A minibinder for a glycoside hydrolase family 97 domain

The surface we are looking at combines the edge of a beta sheet with neighbouring loops and short helices. It belongs to a glycoside hydrolase family 97 C-terminal domain-containing protein from Bacteroidota. A 78-residue minibinder covers it, laying its first helix across the surface and pairing a short strand with the sheet.

Target sequence: MDISKINPNNHSHVNSTLANQLALYVTMYSPLQMAADLPENYDRFPDAFQFIKDVAIDWERSIYVEAEPGQYITIARKAKESQDWYVGNVNGNDGRNSTLSLKFLDEGKSYLATVYMDGPDADYKLNPQSYKIVSGRVDSKTVLKLHSAVAGGYAISIKALNDVQQAKKVKKLKLK

Starting binder: QKLSKSEKIQLFYFYMVTIQVEFEIELALKQKKKKDDDDDDDSSSSKNLDVEVSNKDLKELNKEVYYIYKKIYKYLFG

A model of the two together, with the target as the first chain:
Amino acid sequence: MDISKINPNNHSHVNSTLANQLALYVTMYSPLQMAADLPENYDRFPDAFQFIKDVAIDWERSIYVEAEPGQYITIARKAKESQDWYVGNVNGNDGRNSTLSLKFLDEGKSYLATVYMDGPDADYKLNPQSYKIVSGRVDSKTVLKLHSAVAGGYAISIKALNDVQQAKKVKKLKLK
Amino acid sequence: QKLSKSEKIQLFYFYMVTIQVEFEIELALKQKKKKDDDDDDDSSSSKNLDVEVSNKDLKELNKEVYYIYKKIYKYLFG
């Protein structure tokens, strides 16, 4: 590895968007690197920080939805001893409009999905902390359309809704 | 120019994240080839990869990533 190619002018956290950083809690199987996040970012973005409080640290299943060396990866992982799933997507040098099928979910079950994604003006240099959060009911037939900035991504928590009456109260997730 | 301690720490974590992500990509693509067990149809990029990787294989990946972490740490801080 040639250390002279490292760009020391980058700020501590600005090589990626906030949504990309949240996705790393899913795309990295080992959680050890999570200690690198700065505590001040957690205080500034309590709604986004909720993902880190929710995400599992031990996994039962890992499904690699898409992957391209040097460009992107999308992983869905099922939490151990749980019905809950988490999805992480990280992207490299290109922004993307992508499609995610939730076909890995159990048929006949409803879930609450909370999607943490790049905001419309997210840019890893100019607006790395631009994000959007949407939530709603999903199932195994749901297909999501997501936009990611350069060095951006998305993170999704997908929590089982076991009470049919409570599930009916949750509006269906809408992503354009 | 020499890097500050803070810059070395930031570069260490940047490299660790990048290396782990690329190793997980390579693992998923390797599992895809095993699943497809037919002709050498090299679909190196697949929007519908949908490959499950076992915890055993992921734990072996972590061991490989750990040794690389140690090397990079020594390079930056040794």
């Amino acid at each position: 590895m040639d250390i002279s190619k490292i760009n020391p002018n980058n700020h501590s956290h600005v090589n990626s968007t906030l949504a990309n950083q949240l996705a790393l809690y899913v795309t990295m199987y080992s959680p050890l690197q999570m200690a690198a996040d700065l505590p001040e970012n957690y205080d500034r973005f309590p709604d986004a920080f909720q993902f880190i409080k929710d995400v599992a640290i031990d996994w039962e299943r890992s499904i690699y939805v898409e992957a391209e060396p040097g460009q992107y990866i999308t992983i869905a992982r099922k939490a151990k001893e749980s019905q809950d799933w988490y999805v992480g997507n990280v992207n490299g040098n290109d922004g993307r409009n992508s499609t995610l099928s939730l076909k890995f979910l159990d048929e006949g079950k409803s879930y609450l999905a909370t999607v943490y994604m790049d905001g419309p003006d997210a840019d890893y240099k100019l607006n790395p902390q631009s994000y959007k959060i949407v939530s709603g009911r999903v199932d195994s037939k749901t297909v999501l359309k997501l936009h990611s900035a350069v060095a951006g991504g998305y993170a999704i928590s997908i929590k089982a809704l076991n009470d049919v009456q409570q599930a009916k109260k949750v509006k269906k997730l809408k992503l354009k | 120019q020499k890097l500050s301690k803070s810059e070395k720490i930031q570069l260490f974590y940047f490299y660790m994240v990048t290396i782990q992500v690329e190793f997980e990509i390579e693992l998923a693509l390797k599992q895809k080839k095993k699943k497809d067990d037919d002709d050498d149809d090299d679909s190196s990029s697949s929007k519908n990869l949908d490959v499950e990787v076992s915890n055993k294989d992921l734990k072996e990946l972590n061991k490989e990533v750990y040794y690389i972490y140690k090397k990079i740490y020594k390079y930056l801080f040794g």

Every structure and every change in binding here comes from computation, and none is measured at the bench. Each step mutates the binder and is compared with the parent sequence, the best design up to that point.

Step 1. We begin with E24->Q in the first helix. The glutamate rests against target Y64, hydrogen bonds to it and to the backbone of target Y29, and forms a salt bridge with target R77. The variant ranks better and becomes the parent sequence. Glutamine still packs on Y64, and now hydrogen bonds to target Y64, R77 and the T27 backbone. A neutral amide may suit this spot because it can both donate and accept hydrogen bonds without burying a charge.

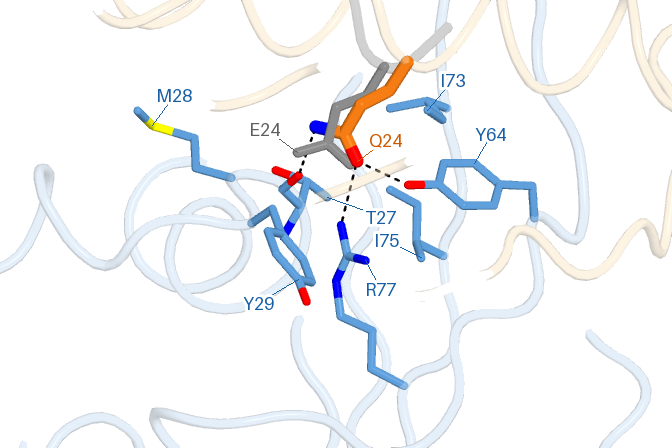
E24->Q near target T27, Y64 and R77, with the old side chain gray, the new one orange and target residues blue. In every panel, a dashed line is a polar contact in that particular model; a bond that most other predictions lack is treated as absent in the text.

Step 2. E7->A/F12->Y changes two first-helix residues that have no steady contact with the target. The ranking holds about level, and we keep the parent sequence. Neither replacement finds a partner, which probably explains the indifference.

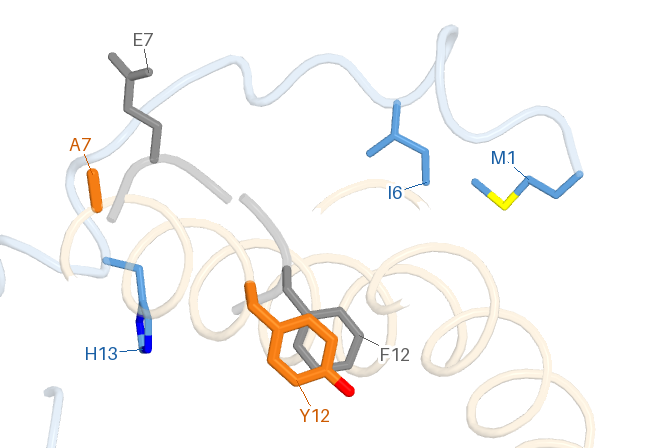
E7->A/F12->Y with target M1, I6 and H13.

Step 3. Next comes Y13->F/M16->K/D50->N. Y13 grazes target L24, and M16 packs against target L32. In the binder's strand, D50 pairs with the backbone of target Y64 and V65 and forms a salt bridge with target K103. This combination outperforms the parent sequence in silico, so all three mutations carry forward. F13 packs on target L24 and M34, K16 only brushes target M28, and N50 keeps the pairing without the salt bridge. Shedding the hydroxyl may let the ring settle among nonpolar side chains, but we cannot divide the credit.

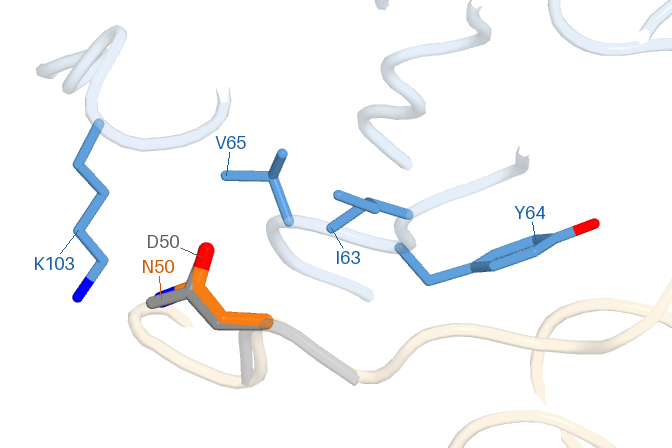
D50->N with target Y64, V65 and K103.

Step 4. In E26->L/N48->Y/E52->D, the first two residues lightly touch target P69 and V65, respectively, while E52 packs on target R61 and I63 and forms a salt bridge with R61. Predicted binding is far weaker. The binder shifts, L26 has no steady partner, and Y48 meets target P69 and the A67 backbone. D52 keeps the salt bridge but loses the packing, so its shorter reach may be part of the cost.

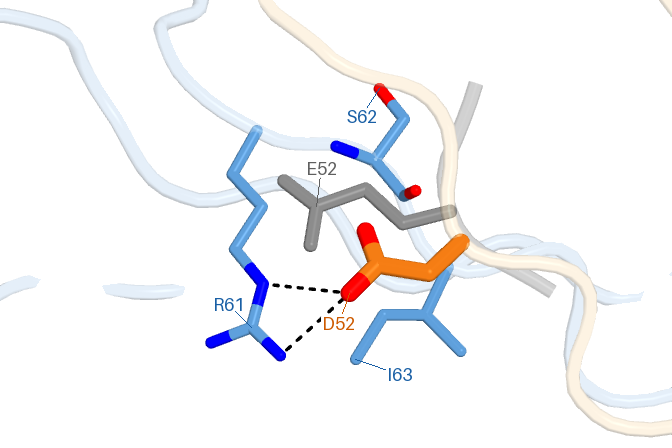
E52->D with target R61, S62 and I63.

Step 5. Now take S46->I/Y69->M. The loop residue S46 pairs with the backbone of target A67 and hydrogen bonds to target E68 and Y72, while binder Y69 skims target M28. The result is essentially a tie, and the parent sequence stays. I46 keeps the backbone bond and packs on those same target residues, while M69 loses touch. Packing may make up for the lost polar bonds.

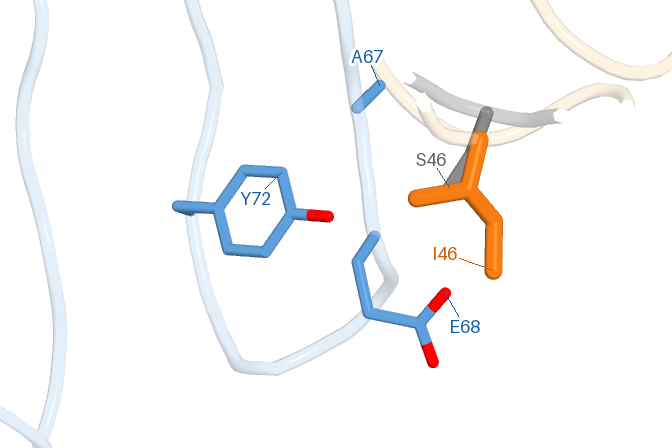
S46->I with target A67, E68 and Y72.

Step 6. Q24->G/L49->F alters two residues that lie against target Y64. Q24 also makes the hydrogen bonds we saw earlier, and L49 pairs with the backbone of target V65. The variant ranks far worse. Glycine scarcely reaches Y64, and F49 spreads over target Y64 through A67 but loses the backbone bond. Removing the amide is a likely cause, though the larger ring may also disturb the loop.

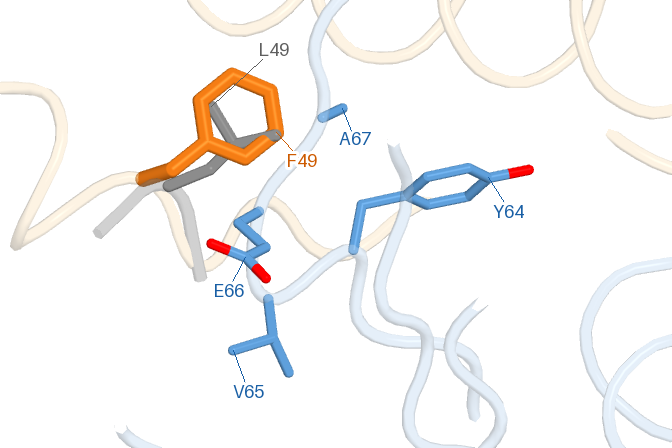
L49->F with target Y64, V65, E66 and A67.

Step 7. We move to the third helix for N55->L/L58->V. N55 hydrogen bonds to target Y29 and the W59 backbone, and L58 packs on that same tyrosine. The pair underperforms in silico. V58 still packs on Y29, but L55 makes only glancing contacts. Leucine's side chain cannot hydrogen bond, which plausibly accounts for the decline.

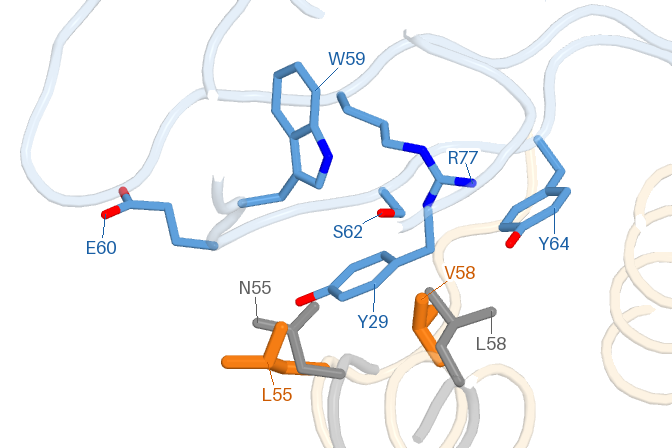
N55->L/L58->V with target Y29, W59 and E60.

Step 8. Q24->E/N50->D/K59->E restores two starting residues and replaces a lysine that grazes target Y29. Going in, Q24 bonds to target T27, Y64 and R77, and N50 pairs with the target strand. Here the ranking is much worse. The salt bridges to target R77 and K103 return, E24 loses the bond to the T27 backbone, and E59 packs on Y29. This agrees with the preference for glutamine in step 1, although all three mutations add negative charge and could share the blame.

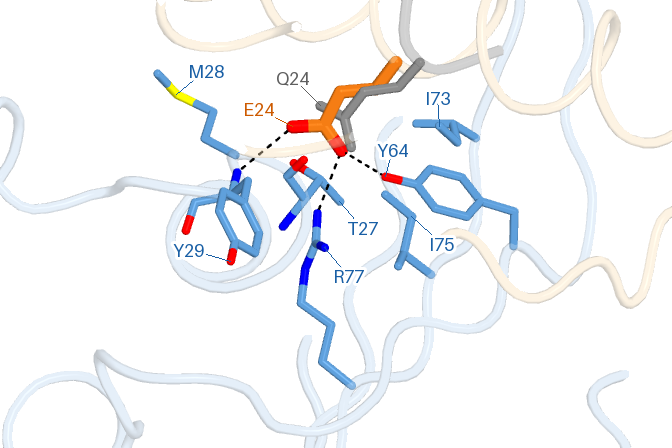
Q24->E with target T27, Y29, Y64 and R77.

Step 9. Consider V51->P/N55->F. V51 pairs with the backbone of target Y64, and N55 bonds to target Y29 and W59. Predicted binding falls sharply, and the binder has no reliable placement, so we cannot read new contacts. Proline lacks a backbone NH and may break the strand pairing, while phenylalanine cannot supply asparagine's hydrogen bonds. Either could be responsible.

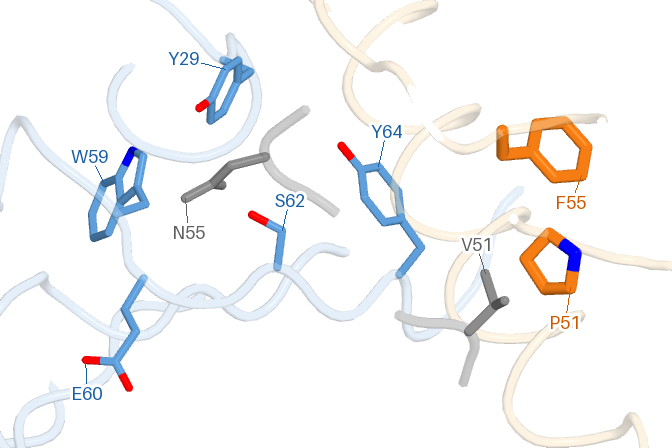
V51->P/N55->F laid onto the earlier design's pose, with target Y29, W59 and Y64.

Step 10. L49->K changes only the leucine that packs on target Y64 and pairs with the V65 backbone. It ranks worse. Lysine makes no steady contact, and the backbone bonds from binder S46 to target A67 and from binder N50 to target Y64 also vanish. The leucine seems to hold this stretch against the sheet in a way a flexible, charged side chain does not.

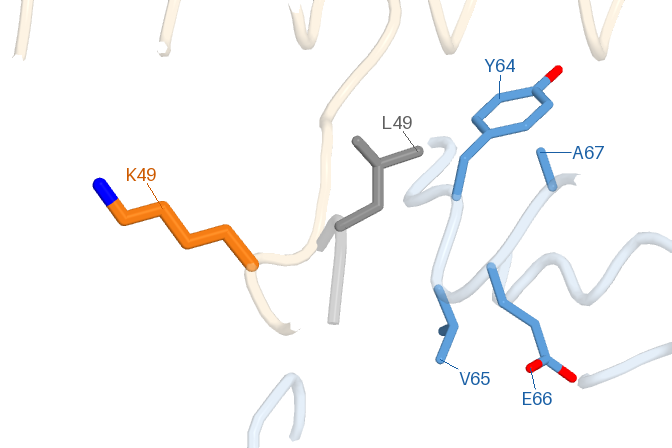
L49->K with target Y64, V65, E66 and A67.

Step 11. Here we have Q20->D/E22->L/S46->K. Q20 packs on target M28 and bonds to the Y29 backbone, E22 packs on target P69 and bonds to the G70 backbone, and S46 engages target A67, E68 and Y72. Predicted binding is weaker. The binder shifts, and although D20 keeps the glutamine's contacts, L22 only brushes P69 and K46 lets go. The losses at positions 22 and 46 look like the more probable causes.

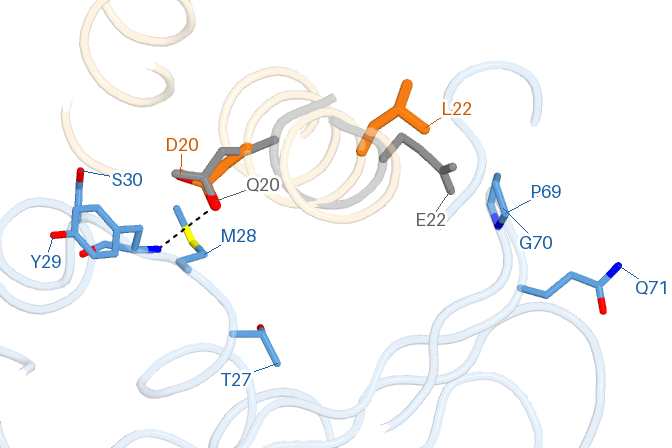
Q20->D/E22->L with target M28, Y29, P69 and G70.

Step 12. L58->M replaces the leucine resting on target Y29. This variant underperforms the parent sequence in silico. Methionine keeps that contact and also reaches target Y64, while binder Q20 loses its bond to the Y29 backbone. The contacts offer no clear explanation, though methionine's greater flexibility may carry a cost.

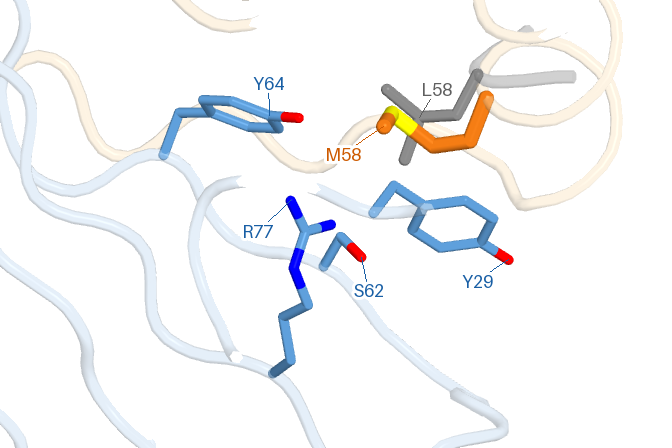
L58->M with target Y29 and Y64.

Step 13. With Q20->G/K59->E, we change the glutamine touching target M28 and Y29 and the lysine grazing Y29. The ranking scarcely moves, so the parent sequence stands. G20 gives up the hydrogen bond and most of the packing, while E59 packs on Y29 and hydrogen bonds to it. Either Q20 contributes little or the new glutamate compensates.

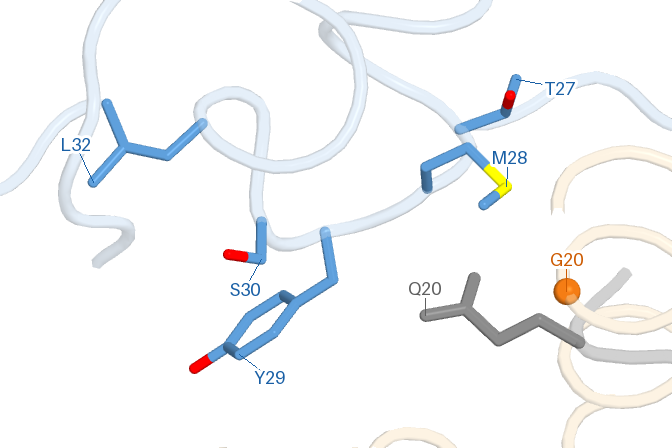
Q20->G with target T27, M28 and Y29.

Step 14. Q10->T changes a first-helix residue with no lasting target contact. Predicted binding is about the same, and the mutation is not kept. Threonine finds no partner either, so this position appears to tolerate the swap.

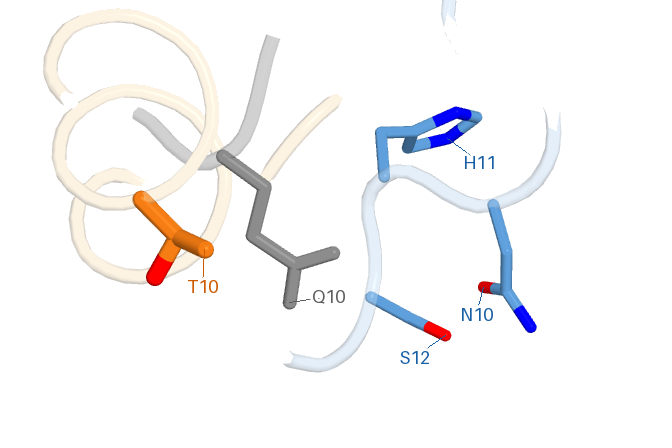
Q10->T with target N10, H11 and S12.

Step 15. Q10->L/Q24->F pairs that same position with the glutamine bonded to target T27, Y64 and R77. The design ranks far worse, and its position on the target becomes uncertain. Given the previous step, suspicion falls mainly on F24, a bulky ring that cannot make the amide's hydrogen bonds. Leucine at position 10 is not tested alone, however.

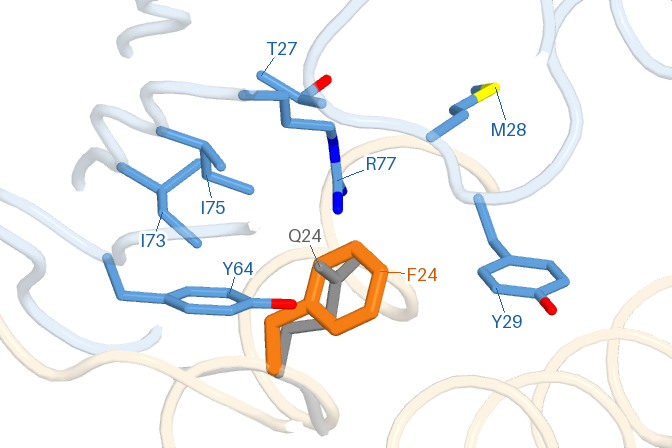
Q24->F with target T27, Y64 and R77.

Step 16. In K16->D/N50->F, the lysine skims target M28 and the asparagine pairs with the backbone of target Y64 and V65. The modelled binding weakens. F50 keeps the pairing and adds packing on target I63, V65, S101 and K103, while D16 lightly touches target M28 and M34. These contacts do not explain the decline, and we cannot say which mutation causes it.

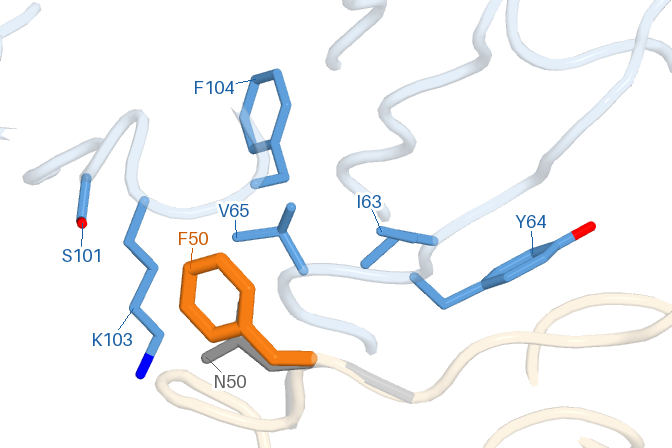
N50->F with target I63, V65, S101 and K103.

Step 17. F14->L/V21->I exchanges two nonpolar residues in the first helix. In the parent sequence, F14 has no steady partner and V21 packs on target I73. The variant outperforms in silico, and both mutations are kept. L14 nestles against target P8, S12, H13 and V14, I21 packs on target H11, and binder I72 gains a contact with target I3. Together, the new shapes seem to fit the target's N-terminal loop more closely, though neither is tested separately.

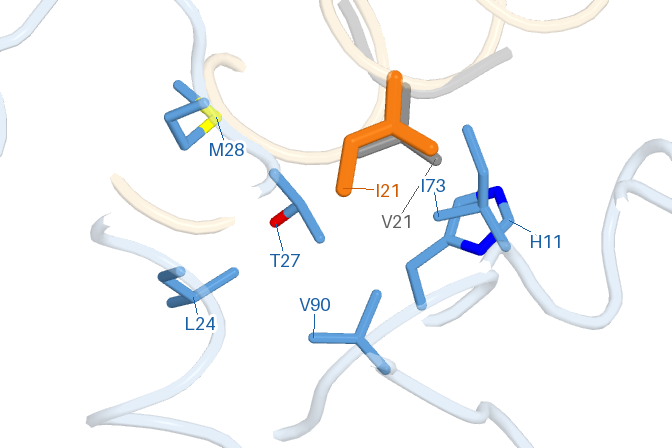
V21->I with target H11, I73 and V90.

That gives us the best design overall, carrying Y13->F/F14->L/M16->K/V21->I/E24->Q/D50->N. It ranks far better than the start, and its interface is predicted with confidence.

Final binder: QKLSKSEKIQLFFLYKVTIQIEFQIELALKQKKKKDDDDDDDSSSSKNLNVEVSNKDLKELNKEVYYIYKKIYKYLFG

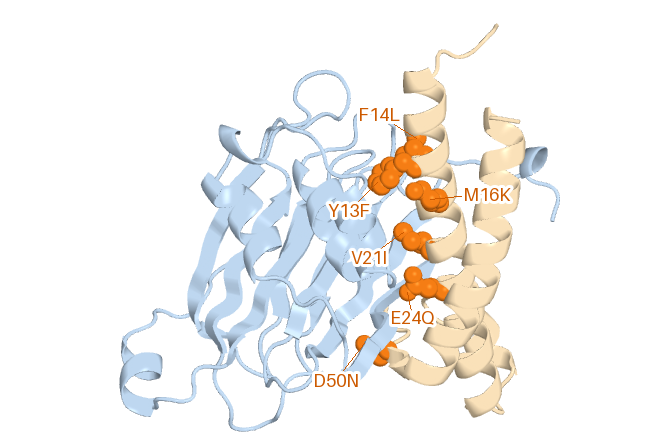
The final complex, with the target pale blue, the binder pale orange and side chains that differ from the start as orange spheres.

So what does this target want? The predictions favor a binder built around target Y64. The clearest preference is a neutral amide at binder position 24, where glutamine packs on that tyrosine and hydrogen bonds to target T27, Y64 and R77. Beside it, they favor leucine at binder position 49 and unbroken backbone pairing from there through position 53.

Toward target Y29, they favor leucine at binder position 58 and, less certainly, asparagine at 55. Along the first helix, the best design uses nonpolar side chains: F13, L14 and I21, whose support comes from combined mutations, and the unchanged V17 and I25. Binder E22 and E52 also look worth keeping, for their contacts with target G70 and R61.

The predictions argue against glutamate at binder position 24, lysine at 49 and methionine at 58. Combined mutations also warn against glycine or phenylalanine at 24, proline in the strand and nonpolar residues at 55. Extra packing or salt bridges do not guarantee stronger predicted binding. What the predictions favor is a close fit, with the strand paired and the hydrogen bonds around target Y64 in place.